Nanobody variants against a plasmid pRiA4b Orf3-like protein

The target was a plasmid pRiA4b Orf3-like domain-containing protein from Alphaproteobacteria.

Target sequence: MTADALVILRIELLHTEPLVWRRVAVRGTTSLAALHKIIQAAMGWLDYHLWEFEVEGATYGLPDPDGMDWGRTIKRASTIKLQKLLDAGVETFGYVYDMGDNWEHQIIIERVEAAQPDQPYPQFLGGERRCPPEDCGGVPGYYDFLDDIAEPDKGRGSKKKKEALDWYGGPYDPDDIDEEQIRITLKRIANASRMKKAVNP

Starting nanobody: EVKLVESGGGLVQPGGSLRLSCAASGFNFHSFIMGWYRQTPGKQRDLVADIEGQSFIAYGDSVKGRFTISRDNTKNTVYLQMNSLKPEDTAVYYCAAEVTPHVGTKYWGQGTQVTVSS

The two are predicted to dock like this:
Amino acid sequence: MTADALVILRIELLHTEPLVWRRVAVRGTTSLAALHKIIQAAMGWLDYHLWEFEVEGATYGLPDPDGMDWGRTIKRASTIKLQKLLDAGVETFGYVYDMGDNWEHQIIIERVEAAQPDQPYPQFLGGERRCPPEDCGGVPGYYDFLDDIAEPDKGRGSKKKKEALDWYGGPYDPDDIDEEQIRITLKRIANASRMKKAVNP
Amino acid sequence: EVKLVESGGGLVQPGGSLRLSCAASGFNFHSFIMGWYRQTPGKQRDLVADIEGQSFIAYGDSVKGRFTISRDNTKNTVYLQMNSLKPEDTAVYYCAAEVTPHVGTKYWGQGTQVTVSS
């Protein structure tokens, strides 16, 4: 009988200062394709772009059906579970979201515990700093956006601030991760797992 | 200015289908959580379906398996495909948009009536 593992992951968005990071608990039975959705939810990304994991030299993602193979092999992320990484002794691995904006993440396996049988997974355990806005232009665009929203409400920079917030579609507080929304989005992932067990109507 | 315009409501027989559309303007559409709510007289607006980004979808329990929400970011439009309609689906259906559903502003359309009657 294989023990049902609970994996504590720390997700760090590279090249951010202060560091943008999250911590989640997931089952070892989580595929890398499912982990992609968990990272999207925990960070605040909207899942509009391509993504890839890098695990000990191997790339996992969604292979291009048109065969864009520039000397690269992309394995299907749904075919590998986090437990296989644990069995191989993997401690860290990479995740890139949006090949144009190049949002690089480091995923750290902080600890492994026995899963609690009655608890839903994934679970959100904490984090800091709000996710950069989707499509803001990568790390340089993120810092431009932060500069724009830091302008005073009156004066020379107020037009840039208004334009940035209008583009974003609402208020943006770099120190507020909107944890309640993160938990709601993660619950949608957990409920989708339960719905998968529903029999045909 | 944020603007949401619903269309596609009407009268339909039980078992029938309707497709609701909500055209959105005045904001960065793809960054918003888009949703459909419904309300009968004397009751709260109930979540029918919402969609966050491309893949984070929730449905109300009474519509799972019958209704499908989708979005087309190139047209700034969210859809609700309603199949196997029942009399209890009769309500005013509202389009909603929000970035931060718990602390931010939620924007509403004017609503479109759906009536399921034999």

The site on the target comprised helical stretches around Lys37–Ala41, Trp167–Tyr168 and Glu180–Ile189, together with nearby loops, including Gly44–Tyr48. Numbering is sequential along each chain and follows no antibody scheme. All structures and binding effects were computed, and none was tested experimentally.

1. E52I and Q54A on the binder raised predicted binding over the starting design, the first reference. In CDR2, Glu52 had formed a salt bridge with target Arg188 and hydrogen bonds with target Gln181 and Thr185, whereas Ile52 simply lay against the arginine. Ala54 kept the backbone hydrogen bond to target Leu46, which needs no particular side chain, and touched target Asp47 as well as Tyr48. The glutamate's bonds may not have repaid the cost of burying its charge, though neither mutation was tried alone. Both were carried forward.

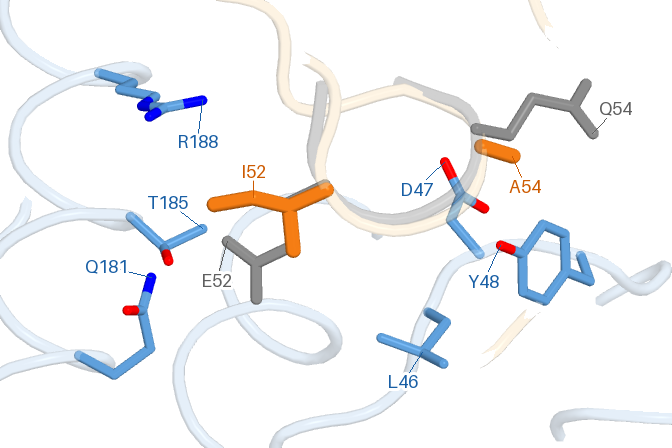
E52I and Q54A near target Leu46, Tyr48 and Arg188, with old side chains in gray, new ones in orange and target residues in blue. Only one of the repeated predictions is pictured each time, with dashes for its possible hydrogen bonds; some don't hold up in repeat predictions, and the text doesn't count them.

2. Set against the new reference, the F56L and P101I design was predicted to bind less well, and was dropped. Binder Phe56 had spanned target Lys37, Gln40, Ala41, Thr185 and Ile189. Leucine reached only the last three and lost a backbone hydrogen bond to target Arg188. In CDR3, Ile101 exchanged proline's contacts with target Arg130 and Tyr168 for Gln181 and Ile184. Poorer coverage of the helices by leucine was a plausible cause.

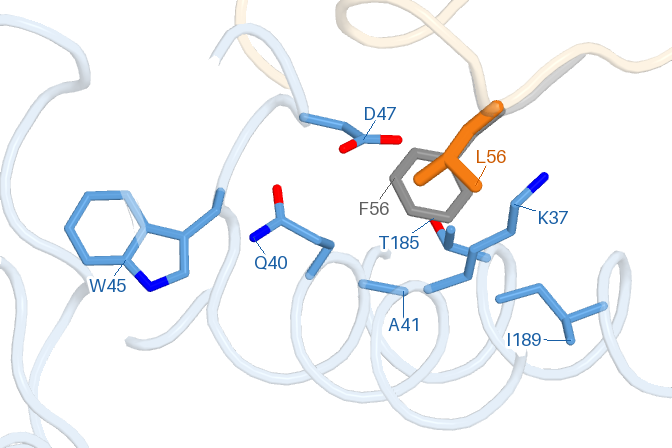
F56L among target Lys37, Gln40, Ala41, Thr185 and Ile189.

3. Under P101F alone, the modelled interaction was favoured. Binder residue 101 left target Arg130 and Tyr168 to rest against Gln181 and Ile184, with a backbone hydrogen bond to the glutamine. A larger nonpolar surface, or a backbone freed from the proline ring, may have helped in this setting. This design became the reference.

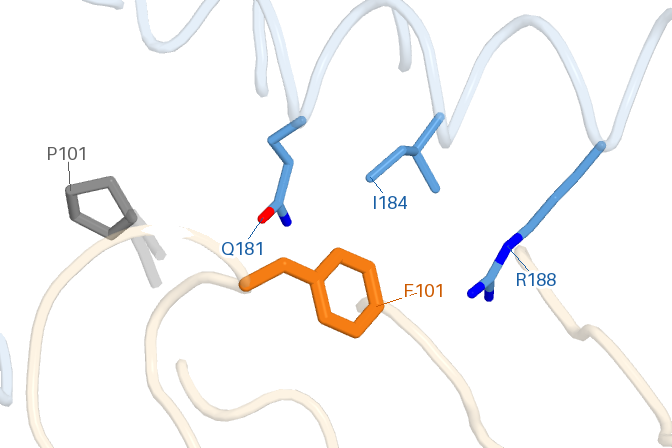
P101F near target Gln181 and Ile184, with the old binder laid onto the new pose.

4. S31F and V99H together increased predicted binding. In CDR1, Ser31 had only grazed the target, whereas Phe31 settled against target Pro133, Glu134, Trp167 and Tyr168, a ring-rich patch well suited to an aromatic side chain. Binder His99 retained valine's contacts with target Tyr168 and Gly169 and added a hydrogen bond to the tyrosine's backbone. Either could have contributed, and both entered the reference.

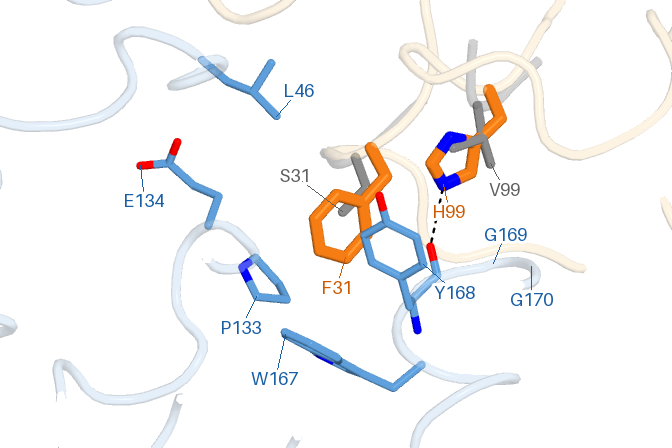
S31F and V99H beside target Pro133, Trp167, Tyr168 and Gly169.

5. The G53L and V103Y design was inferior to the reference in computed binding and was not kept. Binder Tyr103 stayed on target Gly170 and Pro171, adding hydrogen bonds to target Arg130 and the Pro171 backbone. Binder Leu53 gained no firm contact, however, and nearby Phe56 lost its hold on target Gln40, Ala41 and Arg188. Replacing glycine may have unsettled CDR2 by more than the new bonds could offset.

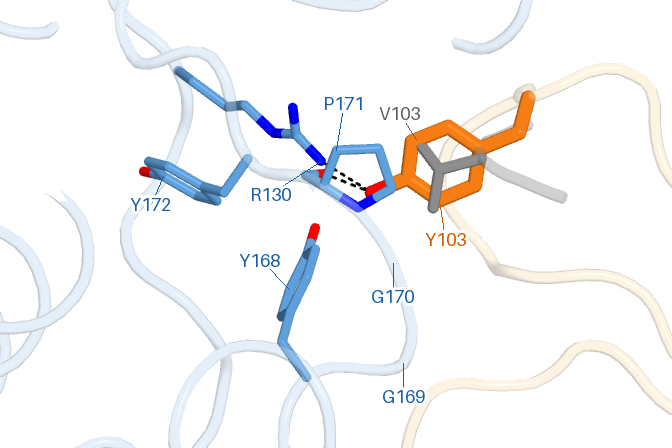
V103Y with target Arg130, Gly170 and Pro171.

6. With F56Q and T100Y, the predicted interaction was disfavoured, so the reference stood. Binder Gln56 hydrogen-bonded to target Thr185 but gave up the ring's other contacts, while Tyr100 moved from target Gln181 to Leu46 and Tyr168. The pose shifted, and binder Ile52, Ala54 and Ser55 also lost contacts. As in design 2, this suggested that Phe56 helped to seat CDR2, although a second mutation again clouded the comparison.

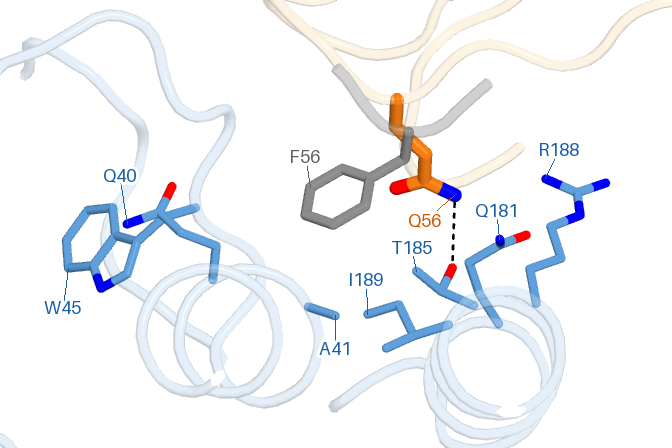
F56Q near target Gln40, Ala41, Thr185 and Ile189.

7. I57L and F101P left predicted binding about level and were not adopted. Binder residue 57 only brushed target Arg188 in either form. Binder Pro101 touched target Gln181, where phenylalanine had by now been meeting Gly44 and Arg130. The contacts did not explain why reversing design 3 cost so little. Perhaps the ring mattered less once binder Phe31 and His99 were present.

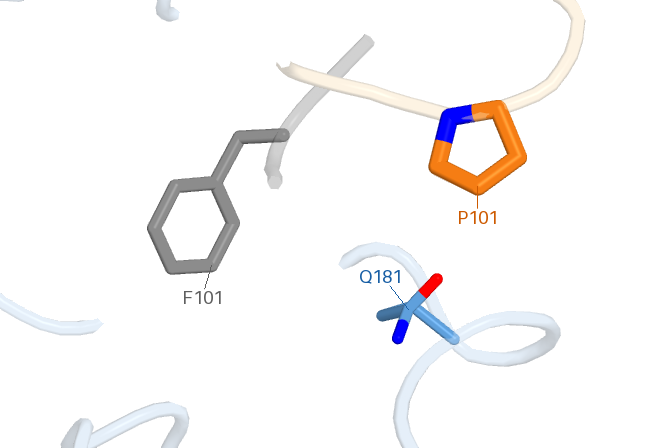
F101P beside target Gln181, with the old binder laid onto the new pose.

8. Compared with the reference, F31V was expected to bind more weakly, and it was discarded. Valine touched target Leu46 but no longer reached Pro133, Glu134, Trp167 or Tyr168. This single mutation isolated the value of binder Phe31: hydrophobicity alone was apparently insufficient without the reach and flat face of a ring.

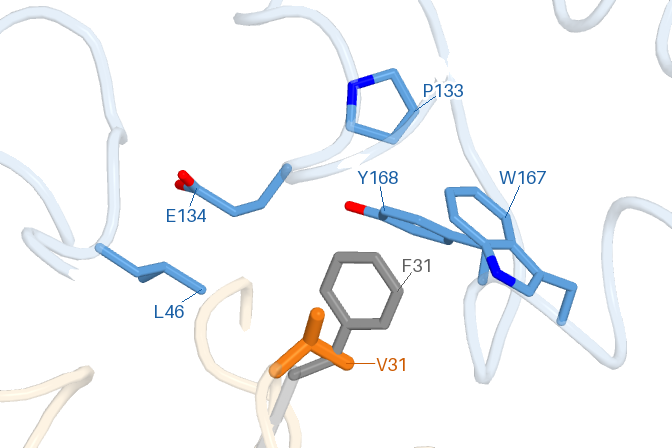
F31V with target Leu46, Pro133, Trp167 and Tyr168.

9. Under T100V, the modelled interaction was essentially unaffected. Binder Thr100 had leaned on target Gln181, whereas the similarly sized valine met target Leu46, and neighbouring CDR3 contacts were reshuffled. The hydroxyl thus seemed dispensable, but the reference kept threonine.

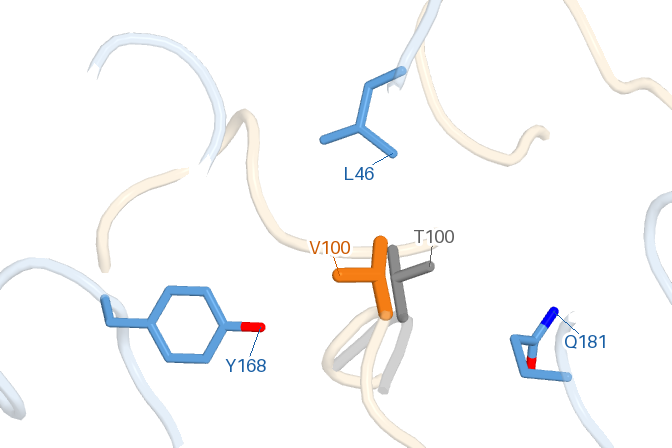
T100V near target Leu46, Tyr168 and Gln181.

10. H30I and V103R strengthened predicted binding. Binder Ile30 preserved the packing and backbone hydrogen bond with target Tyr48 and also reached target Asp135. Binder Arg103 left valine's place at target Gly170 and Pro171 to form salt bridges with Asp178 and Glu180 and a hydrogen bond with Gln181. A positive charge suited that acidic patch, but the gain could not be assigned to either mutation. Both joined the reference.

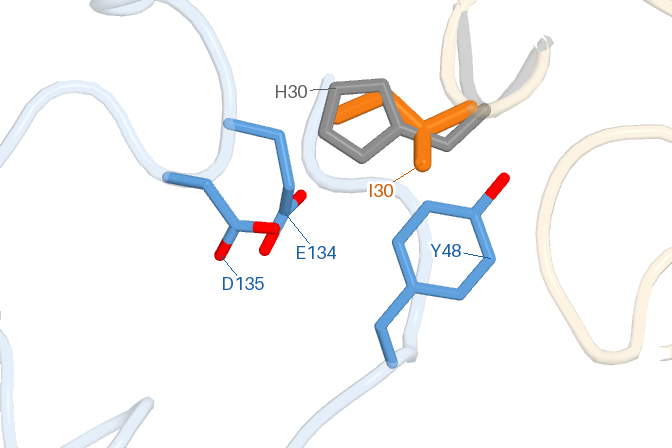
H30I beside target Tyr48, Glu134 and Asp135.

11. The I52Y design fell below the reference in computed binding, so isoleucine stayed. Tyrosine traded the contact with target Arg188 for Leu46, Gln181 and Thr185, while binder Thr100 and Phe101 both lost touch with that glutamine. The bulkier side chain probably competed with CDR3 for the same surface.

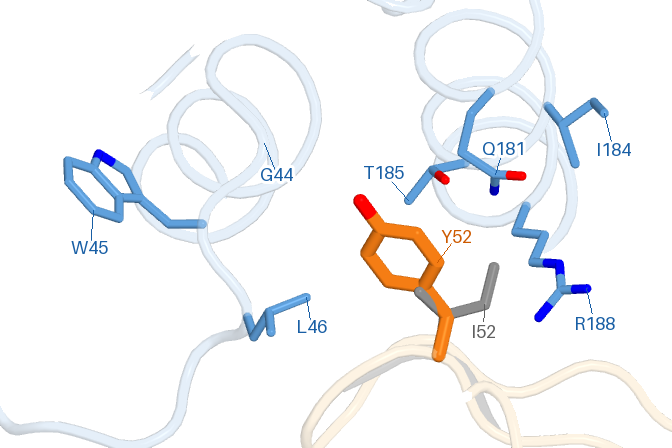
I52Y among target Leu46, Gln181, Thr185 and Arg188.

12. With F31Y and A54W, the modelled interaction was less favourable, and neither was retained. Binder Tyr31 kept all of phenylalanine's partners, adding target Leu46 and a hydrogen bond to the target Glu134 backbone. Binder Trp54 touched the same residues as alanine had. These contacts did not account for the decline, though burying a hydroxyl or accommodating an indole might have carried a cost.

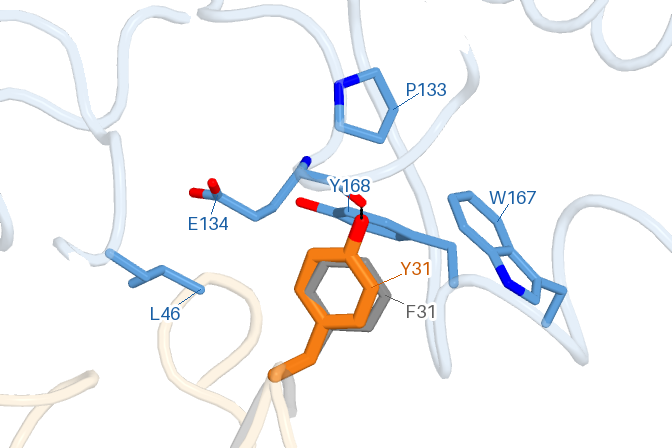
F31Y with target Pro133, Glu134, Trp167 and Tyr168.

13. A54G and H102N left predicted binding flat and the reference unchanged. Binder Gly54 held the backbone bond to target Leu46 but lost contact with Asp47 and Tyr48. Binder Asn102 remained on target Pro171, bonded to its backbone and added Gly170, while binder Arg103 lost both salt bridges. Either gains and losses cancelled, or these contacts contributed little.

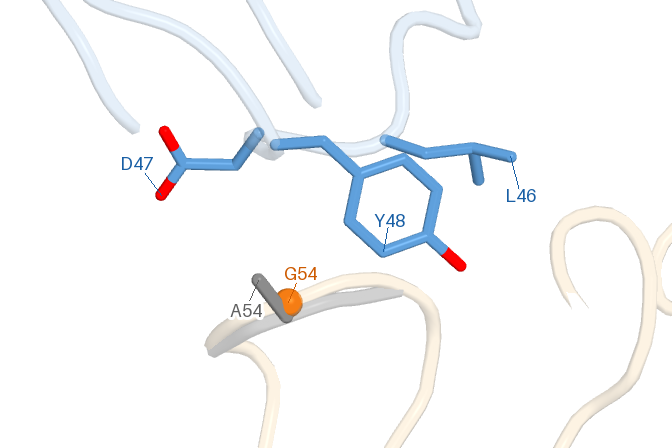
A54G alongside target Leu46, Asp47 and Tyr48.

14. The R103K design was indistinguishable from the reference in predicted binding, and arginine was retained. Lysine kept the hydrogen bond to target Gln181 without bridging to Asp178 or Glu180. Together with design 13, this suggested that those salt bridges were worth little, as is common for charge pairs exposed to water.

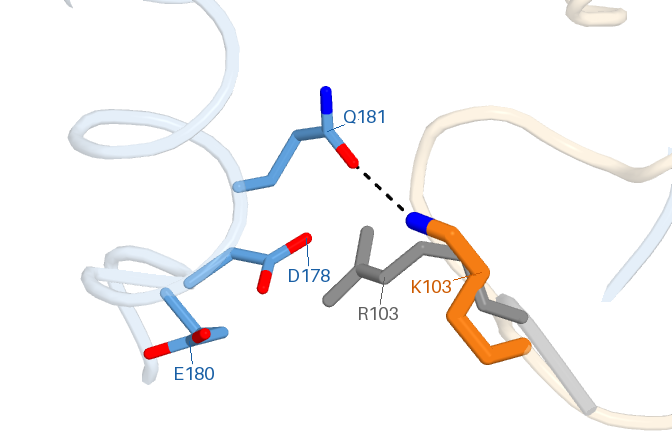
R103K near target Asp178, Glu180 and Gln181.

15. Under I51W and R103N, the computed interaction was strongly disfavoured, and both were rejected. The short, neutral Asn103 made no stable contact, losing even target Gln181. Binder Ile51 had scarcely met target Arg188, whereas Trp51 pressed against target Tyr48. Binder Ala54 lost that tyrosine, and Phe56 lost its backbone bond to target Arg188. Both a disturbed CDR2 and the missing CDR3 contact may have contributed.

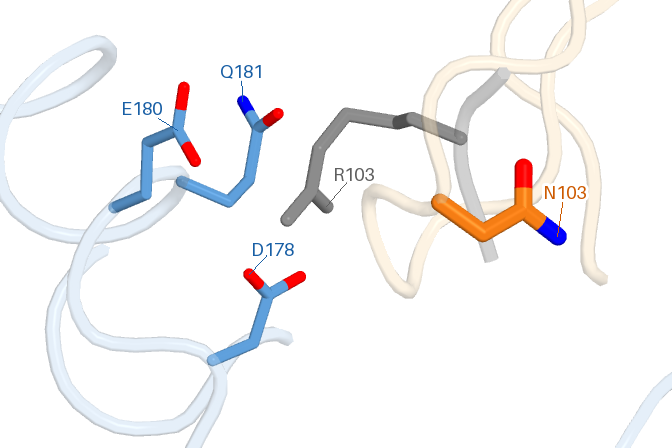
R103N near target Asp178, Glu180 and Gln181.

Design 10 was the best overall, combining H30I, S31F, E52I, Q54A, V99H, P101F and V103R. Its predicted binding was far better than that of the start, and its interface was modelled with confidence.

Final nanobody: EVKLVESGGGLVQPGGSLRLSCAASGFNFIFFIMGWYRQTPGKQRDLVADIIGASFIAYGDSVKGRFTISRDNTKNTVYLQMNSLKPEDTAVYYCAAEHTFHRGTKYWGQGTQVTVSS

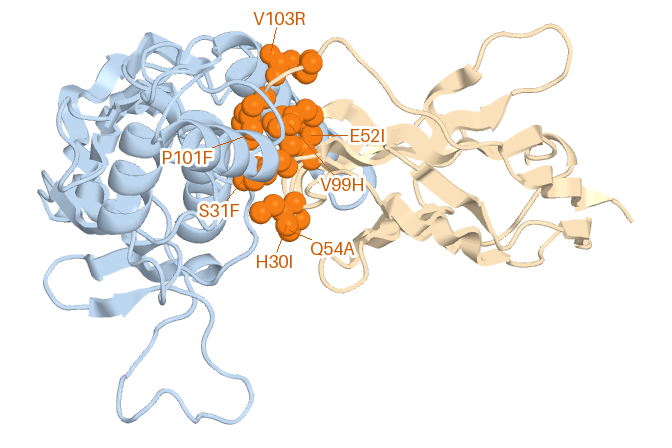
The final complex, with the target in pale blue, the binder in pale orange and side chains that differ from the start as orange spheres.

The predictions favoured a binder with two aromatic anchors: Phe31 against target Pro133, Trp167 and Tyr168, and, on less direct evidence, Phe56 across the helices bearing target Ala41 and Ile189. Binder Ile30 and Ala54 held the target's Leu46–Tyr48 loop through backbone hydrogen bonds, while a medium-sized aliphatic residue at binder position 52 suited target Arg188. In CDR3, the preferred design placed His99 at the target Tyr168 backbone and a long basic residue at 103 within reach of target Gln181, with lysine serving about as well as arginine. Binder positions 100–102 were more forgiving. The predictions argued against shrinking either anchor and against added bulk at binder positions 51–54, where every enlargement appeared in a poorer design, although only I52Y was tried alone.